The target is a STAS domain-containing protein from the Methanoregulaceae, and the sequence used here may be just one domain of it. Its binding site is a largely hydrophobic helical surface, bordered by loops and by polar and charged side chains. The binder is a 120-residue nanobody, numbered sequentially along its chain rather than by an antibody scheme.

Target sequence: MEKNPQIIRLSGRIDATTAPGMEKELFSGIEEGTRAMIIDLEAVDYMSSAGLRVLLSALKKMKSVGGEVRLSSLQPHVREVFEMTGFSRLFTICADIDDAQTSF

Starting nanobody: EVQLAESGGGLVEPGGSLRLSCAASGRGFVLLEMGWGRQAPGKQRELVATIDFNGFTKYVDSVKGRFTISRDNAKNTVYLQMNSLKPEDTAVYYCNAEYLTDGFDLKNSWGQGTQVTVSS

Here is the predicted structure of the unmutated complex.
Amino acid sequence: MEKNPQIIRLSGRIDATTAPGMEKELFSGIEEGTRAMIIDLEAVDYMSSAGLRVLLSALKKMKSVGGEVRLSSLQPHVREVFEMTGFSRLFTICADIDDAQTSF
Amino acid sequence: EVQLAESGGGLVEPGGSLRLSCAASGRGFVLLEMGWGRQAPGKQRELVATIDFNGFTKYVDSVKGRFTISRDNAKNTVYLQMNSLKPEDTAVYYCNAEYLTDGFDLKNSWGQGTQVTVSS
């Protein structure tokens, strides 16, 4: 059984231009059989509606195959976006990578 | 369910200006993005301007520099300032909203439309 989650590290601005690349990376991992995923947002300083749509799609896809997604290391402005949209209630959000790995 | 109410359309001469407004109303939703589409006679509807909840805007090339989209998040309202209007801008303009329901379903809705006619 796989005990080690796949860690996907994102960076920079996640907007309509960059979100397709993020989507490709997340869904490629799922298609290759990843069932435990940590999305590290430490280096992400901007999250648009396009980025949120991709995260929601990835979460739904992972749940459909019995997998789990955790987010880690949200910067304050990105955390504020998640709280405003209600995404903070939808995702498991951890302080850092070590925290996100502890309960897999 | 989100309801969209457009206003501000009309008849204007080439070179003129109009300002469209669209208010979103309803219960239990969060607006992720709002915008304006237009449909000219015999053509498919096309999005021409969008604005997300962070204020990030996008425009099609044919309206860049002439149209400005803005929003008032407190009122869930989007505006389209249309300057330097041309006959080819003649269309029914529809408000568009992409929103998240309380159940975290992503929905997309269009308004009923408001006619803009640019004629000399």
């Amino acid at each position: 059984m796989e005990k080690n989650p796949q860690i996907i590290r994102l960076s920079g601005r996640i907007d309509a231009t960059t979100a397709p690349g993020m989507e490709k990376e997340l869904f490629s991992g799922i298609e290759e059989g990843t069932r435990a995923m940590i999305i590290d947002l430490e280096a992400v300083d901007y999250m648009s509606s396009a980025g949120l749509r991709v995260l929601l799609s990835a979460l739904k896809k992972m749940k459909s195959v019995g997998g789990e997604v955790r987010l880690s290391s949200l910067q304050p402005h990105v955390r504020e976006v998640f709280e405003m949209t209600g995404f903070s209630r939808l995702f498991t959000i951890c302080a850092d990578i070590d925290d996100a790995q502890t309960s897999f | 369910e989100v309801q969209l109410a457009e206003s501000g359309g009309g008849l204007v001469e080439p070179g003129g200006s109009l300002r469209l407004s669209c208010a979103a109303s309803g219960r239990g939703f969060v607006l992720l993005e709002m915008g304006w589409g237009r449909q000219a006679p015999g053509k498919q509807r096309e999005l021409v301007a969008t604005i997300d909840f962070n204020g990030f805007t996008k425009y099609v090339d044919s309206v860049k520099g002439r149209f400005t989209i803005s929003r008032d998040n407190a009122k869930n309202t989007v505006y389209l300032q249309m300057n330097s209007l041309k006959p080819e801008d003649t269309a029914v303009y529809y408000c568009n909203a992409e929103y998240l329901t309380d159940g975290f379903d992503l929905k997309n809705s269009w308004g009923q439309g408001t006619q803009v006619t640019v004629s000399s």

All structures and outcomes here are computed predictions, and none has been tested experimentally.

Initially, the binder's CDR2 places Phe53 against the target's Ser48, Ser49, Leu52, Val81 and Met84. In its CDR3, Glu98 forms a salt bridge with target Arg53, while Leu100 and Phe104 cover hydrophobic surface. Each step edits the reference, the best design so far, and is compared with it.

## Step 1: Phe53Tyr and Phe104Leu

This pair underperforms by a wide margin in silico. Binder Phe53, nestled against target Leu52 and its neighbours, gains a hydroxyl, while Phe104, beside target Gly86 and Leu90, loses its ring. The complex can no longer be modelled with confidence, so neither edit can be singled out. Both are discarded.

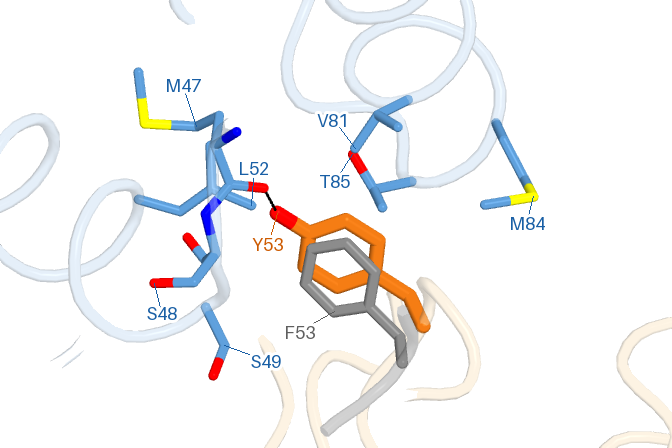
Phe53Tyr near target Ser49, Leu52, Val81 and Met84, with the old side chain gray, the new one orange and target residues blue. These views use one predicted model apiece and draw its polar contacts as dashes; the text follows the consensus of the predictions, so the two can differ.

## Step 2: Leu32Val and Phe56Leu

These edits are expected to hurt. In CDR1, Val32 settles against target Ser49, which leucine only grazed, and in CDR2, Leu56 remains as marginal to target Tyr46 as phenylalanine was. Binder Glu98 loses its packing against target Arg53, which may outweigh the new contact. The reference stands.

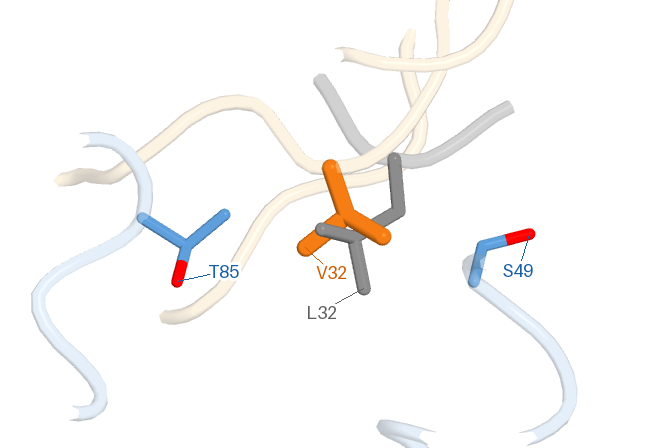
Leu32Val beside target Ser49 and Thr85.

## Step 3: Leu100Val

This CDR3 edit is a predicted gain. Leucine lay against target Phe87, whereas valine reaches Leu56 and Leu90. Binder Val30 also moves from target Thr85 to Gly86, Phe87 and Leu90, although Phe53 and Glu98 each give up some packing. The shorter side chain plausibly lets CDR1 and CDR3 settle together onto the hydrophobic patch. Val100 is carried forward.

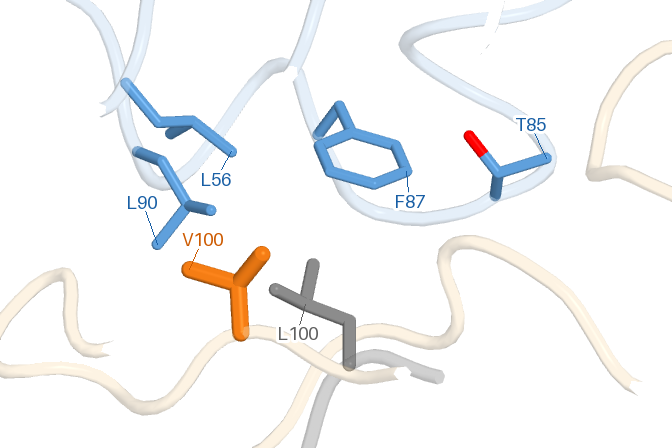
Leu100Val among target Leu56, Thr85, Phe87 and Leu90.

## Step 4: Asp52Asn

With this edit the modelled interaction gets weaker. Aspartate in CDR2 brushes target Tyr46 and Ser49, and asparagine brushes only Ser49. Elsewhere, binder Leu32 parts from target Leu52, and binder Leu106 from target Arg53. The carboxylate may help position the loops, though such faint contacts explain little. Asp52 stays.

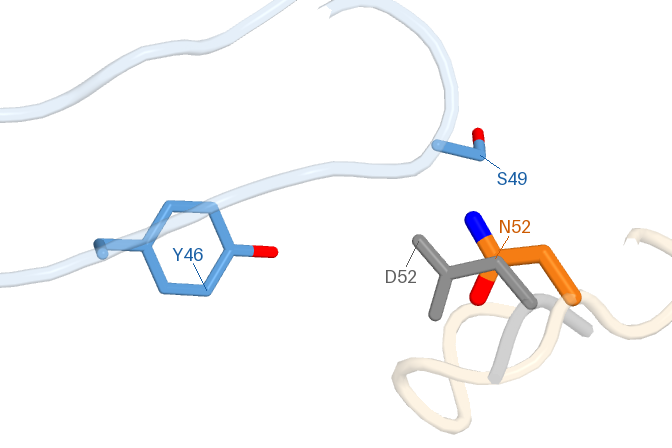
Asp52Asn near target Tyr46 and Ser49.

## Step 5: Phe104Asn

The result is a large predicted loss. In the reference, this CDR3 ring lies against target Leu59, Lys60, Lys63 and Leu90, and with asparagine no reliable binding arrangement emerges. Lysines have long nonpolar stems, so these four residues probably form a greasy shelf that a small amide cannot cover. Phe104 is retained.

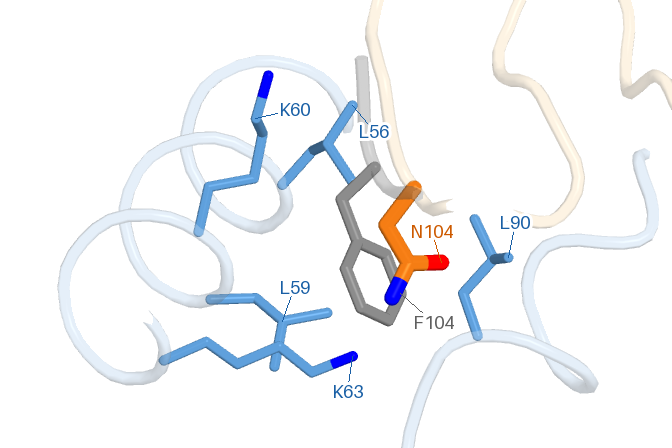
Phe104Asn beside target Leu56, Leu59, Lys60, Lys63 and Leu90.

## Step 6: Phe56Glu

This edit outperforms the reference in silico. Phenylalanine scarcely met target Tyr46, but glutamate both rests against it and hydrogen-bonds to it. Binder Asn54 gains a hydrogen bond to the same tyrosine. This edge of the site appears to suit a polar partner better than a loosely placed ring. Glu56 joins the reference.

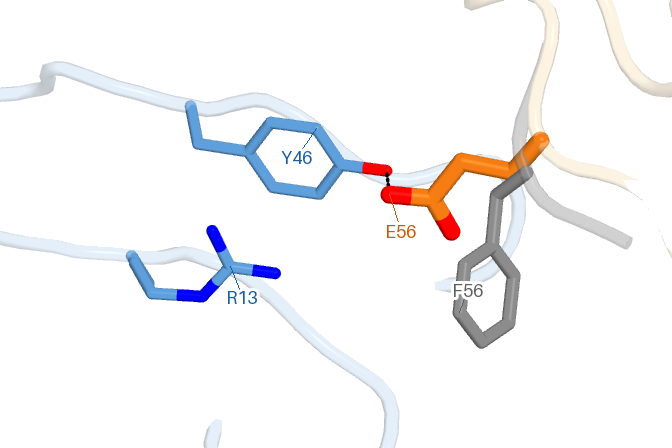
Phe56Glu near target Arg13 and Tyr46.

## Step 7: Asn54Ala and Tyr99Trp

Together these are computed to be unfavorable. Ala54 still touches target Tyr46 but lacks asparagine's hydrogen bonds to it and to the Met47 backbone. Position 99 in CDR3 has no lasting target contact with either ring. Binder Asp52 gains a hydrogen bond to target Ser49, while binder Leu32 and Val100 lose target Ser49 and Phe87, respectively. Either edit could be responsible, and the pair is set aside.

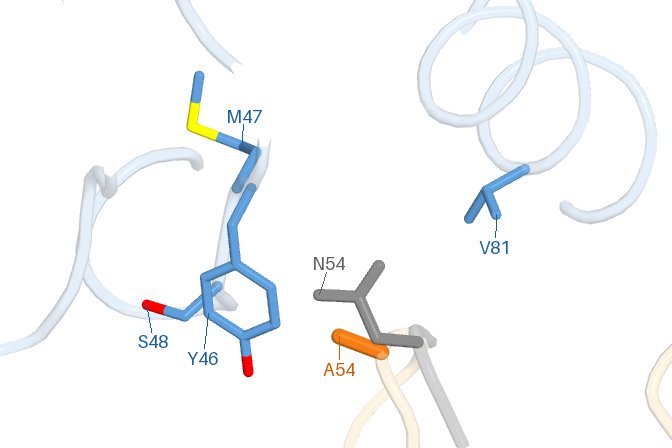
Asn54Ala near target Tyr46, Met47, Ser48 and Val81.

## Step 8: Val100Ile

Isoleucine underperforms valine in silico. Both contact target Leu56, Phe87 and Leu90, but binder Leu32 now loses target Ser49 and Arg53. The extra carbon finds no new partner and may displace the neighbouring CDR1. Valine remains.

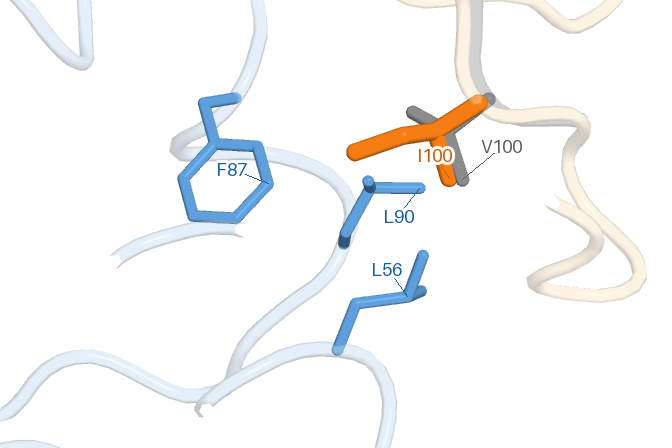
Val100Ile among target Leu56, Phe87 and Leu90.

## Step 9: Asp52Asn and Phe53Met

This combination is a predicted loss. Binder Phe53 spans target Ser48, Ser49, Leu52, Val81, Thr85 and Phe87, of which methionine keeps only Leu52 and Thr85. Asn52 again drifts from target Tyr46, binder Asn54 loses its hydrogen bond there, and Leu32 sheds packing. A flexible chain may fill this space less well than a ring, but Asp52Asn was already unfavorable alone in step 4. Neither edit is kept.

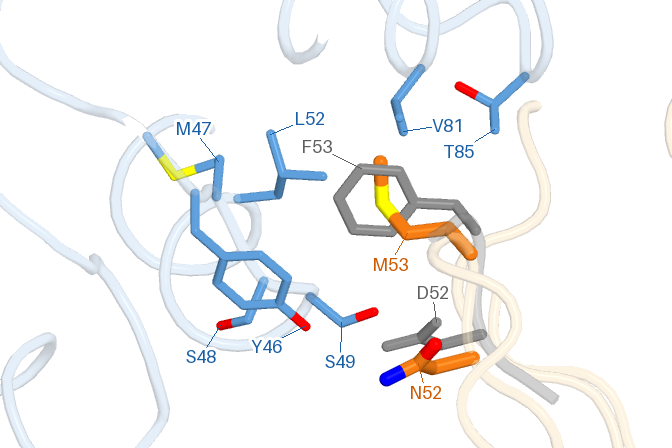
Phe53Met and Asp52Asn near target Tyr46, Ser49, Leu52, Val81 and Thr85.

## Step 10: Asn54Ala and Gly55Pro

The modelled interaction gets stronger with this CDR2 pair. Ala54 gives up asparagine's hydrogen bonds but lies against target Tyr46 and Ser48, and its backbone bonds to target His77. Pro55 makes a backbone hydrogen bond to target Tyr46, where glycine had no stable contact.

The binder's CDR1 gains hydrogen bonds too: the Gly28 backbone to target Arg89, the Leu31 backbone to the target Thr85 backbone, and Glu33 to target Ser49. Binder Leu32 and Phe53 lose some packing. Proline restricts the backbone and may favor a better-fitting turn. Ala54 also appeared in step 7, so its effect cannot be judged apart from its partner. Both edits are adopted.

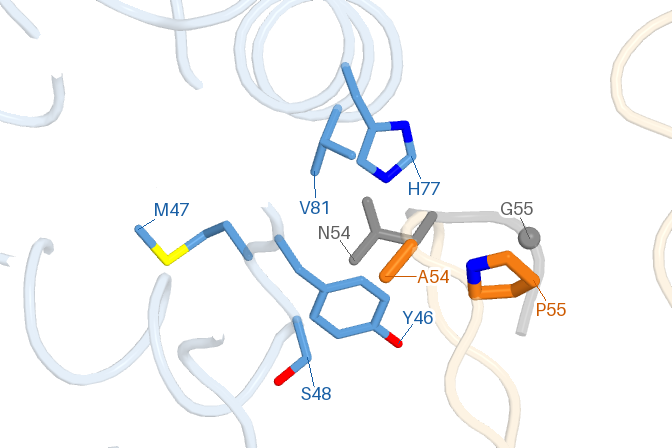
Asn54Ala and Gly55Pro near target Tyr46, Ser48 and His77.

## Step 11: Val100Leu and Gly103Asn

These CDR3 edits are computed to be strongly unfavorable. Leu100 keeps target Phe87 but loses Leu56, and Asn103 lacks even glycine's faint contact with target Lys60. The binder shifts: its Phe53 gains target Ser48, Ser49 and Leu52, but its Gly28 and Phe29 lose their backbone bonds to target Arg89, and its Val30 leaves target Gly86. Dislodging CDR1 is the likely cost. The reference is unchanged.

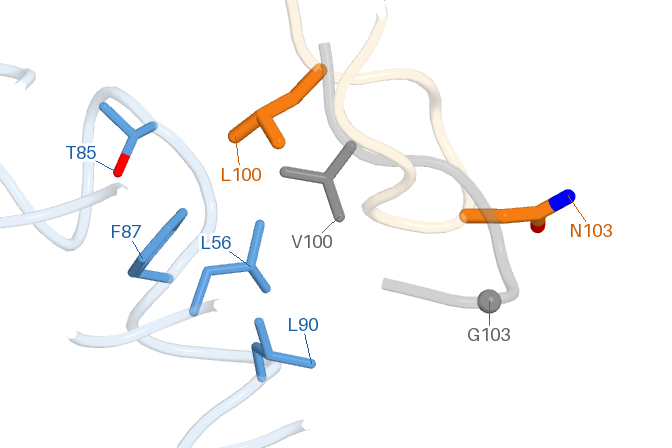
Val100Leu and Gly103Asn, with target Leu56, Thr85, Phe87 and Leu90.

## Step 12: Phe53Tyr and Glu56Asp

This pair is expected to hurt. Tyr53 contacts target Met84 and Thr85, just as phenylalanine does in the reference. Binder Glu56, despite the like charge of nearby target Asp15, hydrogen-bonds to target Ser48, whereas the shorter aspartate only skims Ser48 and Tyr46. Binder Val100 also loses target Phe87. Reduced reach is a plausible cause, though the tyrosine may contribute. Both edits are dropped.

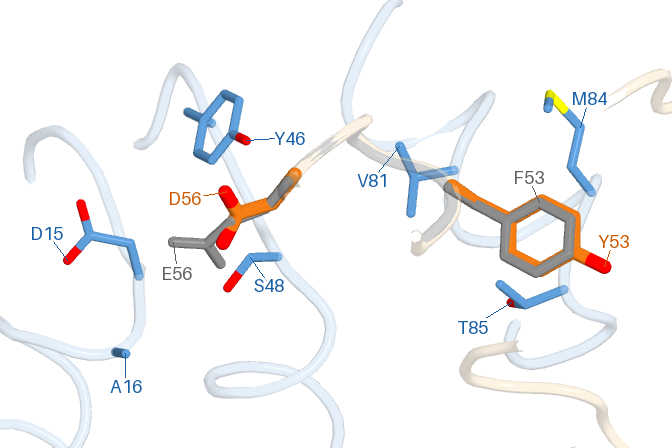
Phe53Tyr and Glu56Asp near target Asp15, Tyr46, Ser48, Met84 and Thr85.

## Step 13: Thr57Ile

The edit underperforms in silico. Neither residue at this CDR2 position holds a target contact, so the effect is presumably indirect. Binder Val30, Leu32 and Glu98 gain some packing, while the Gly28 bond to target Arg89 disappears, as do Leu32's contact with target Arg53 and Val100's with target Phe87. These mixed changes offer no clear explanation. Thr57 stays.

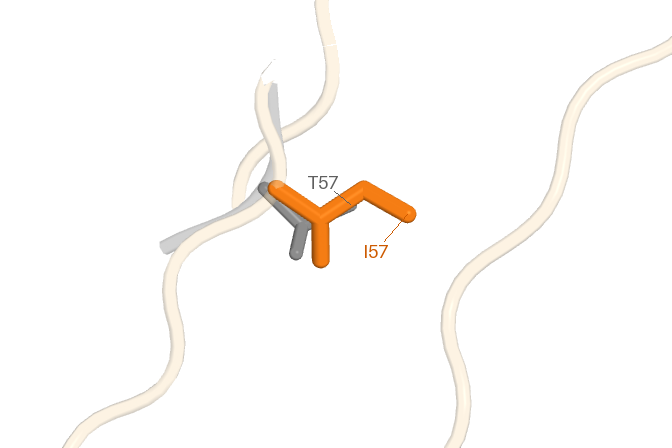
Thr57Ile, with no target residue close enough to be drawn.

## Step 14: Val100Leu

On its own, this edit makes the modelled interaction much weaker. As in step 11, leucine loses target Leu56, and CDR1 lets go of target Arg89 and Gly86 while binder Phe53 gains contacts. Leucine is therefore enough to produce a large predicted loss without Gly103Asn. Its longer side chain seems to prevent CDR1 from seating properly. Val100 is kept.

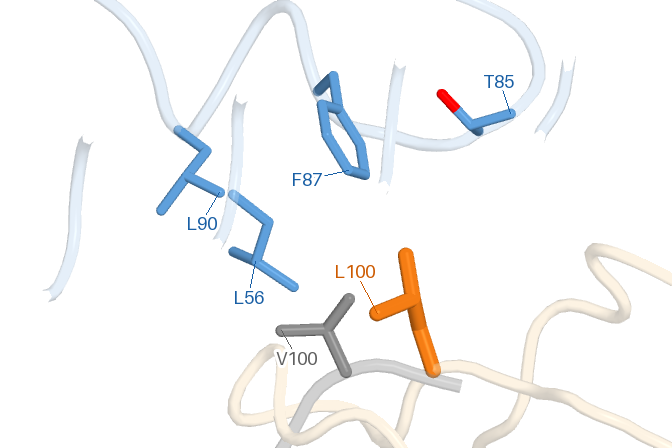
Val100Leu among target Leu56, Thr85, Phe87 and Leu90.

## Step 15: Phe29Asp and Val100Tyr

These edits are computed to be unfavorable. In CDR1, Asp29 loses phenylalanine's backbone bond to target Arg89 and merely grazes target Thr85. Tyr100 retains target Leu56 but not Phe87. Binder Leu32 gains target Leu52, but binder Asp105 loses its salt bridge to target Lys60, and binder Leu106 leaves target Leu56. A bulky ring may distort CDR3, although the two edits cannot be separated. Neither is carried forward.

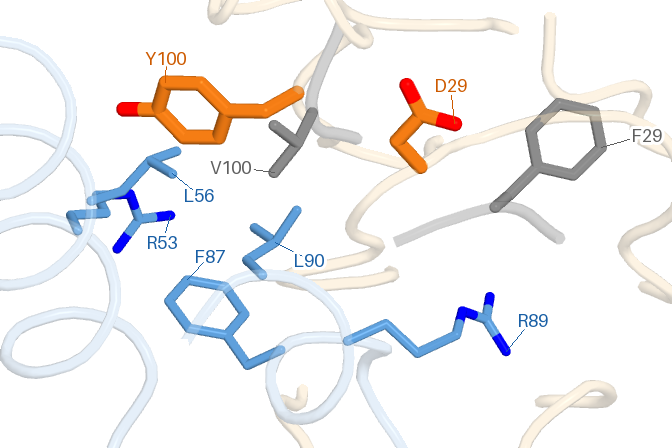
Val100Tyr and Phe29Asp near target Arg53, Leu56, Phe87, Arg89 and Leu90.

## Step 16: Phe29Leu and Leu31Ile

This CDR1 pair is expected to help. Both positions preserve their backbone hydrogen bonds, 29 to target Arg89 and 31 to target Thr85. Elsewhere, binder Leu32 gains target Leu52, and binder Glu56 trades its bond to target Ser48 for one to Tyr46 and a salt bridge with Arg13. Binder Val100 loses target Phe87. The benefit appears indirect, perhaps through loop shape, and cannot be assigned to either edit. Both are kept.

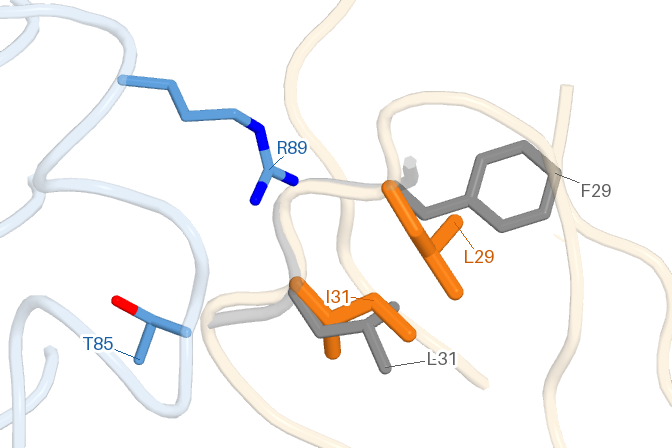
Phe29Leu and Leu31Ile beside target Thr85 and Arg89.

## What the target asks of a binder

The best design overall carries Phe29Leu, Leu31Ile, Asn54Ala, Gly55Pro, Phe56Glu and Leu100Val. It far outperforms the starting nanobody in silico, and its interface is predicted with confidence.

Final nanobody: EVQLAESGGGLVEPGGSLRLSCAASGRGLVILEMGWGRQAPGKQRELVATIDFAPETKYVDSVKGRFTISRDNAKNTVYLQMNSLKPEDTAVYYCNAEYVTDGFDLKNSWGQGTQVTVSS

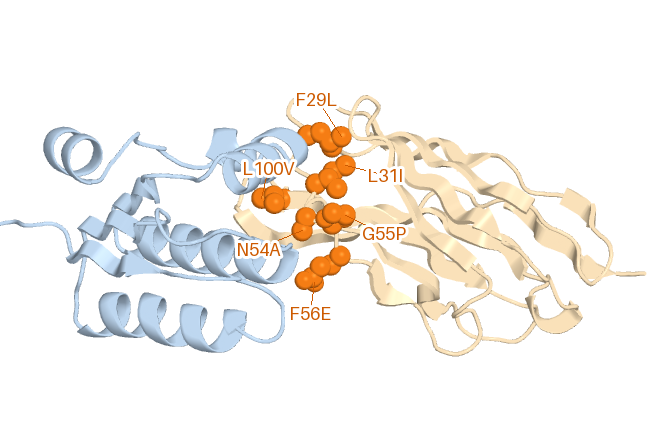
The final complex, with the target pale blue, the binder pale orange and side chains that differ from the start as orange spheres.

The predictions favor closely fitted nonpolar side chains across the helical face. Binder Val30, Leu32 and Val100 together cover target Leu52, Leu56, Phe87 and Leu90, with compact valine the best residue tried at 100. Phenylalanine is favored at binder position 104, against target Leu59 and the neighbouring lysines, and at 53, against target Met84 and Thr85, although replacements at 53 were tried only in pairs.

Around the rim, the models favor polar partners. Binder Glu56 reaches target Arg13 and Tyr46, binder Asp52 and Glu33 bond to target Ser49, binder Glu33 and Glu98 pair with target Arg53, and binder Asp105 pairs with target Lys60. Backbone hydrogen bonds to target Arg89, Thr85 and His77 accompany the favored loop sequences, Leu29 with Ile31 and Ala54 with Pro55.

The predictions argue against extra bulk at binder position 100, especially leucine, a small polar residue at 104, asparagine in place of Asp52, and isoleucine at 57. More tentatively, they disfavor shortening Glu56 or making position 29 acidic.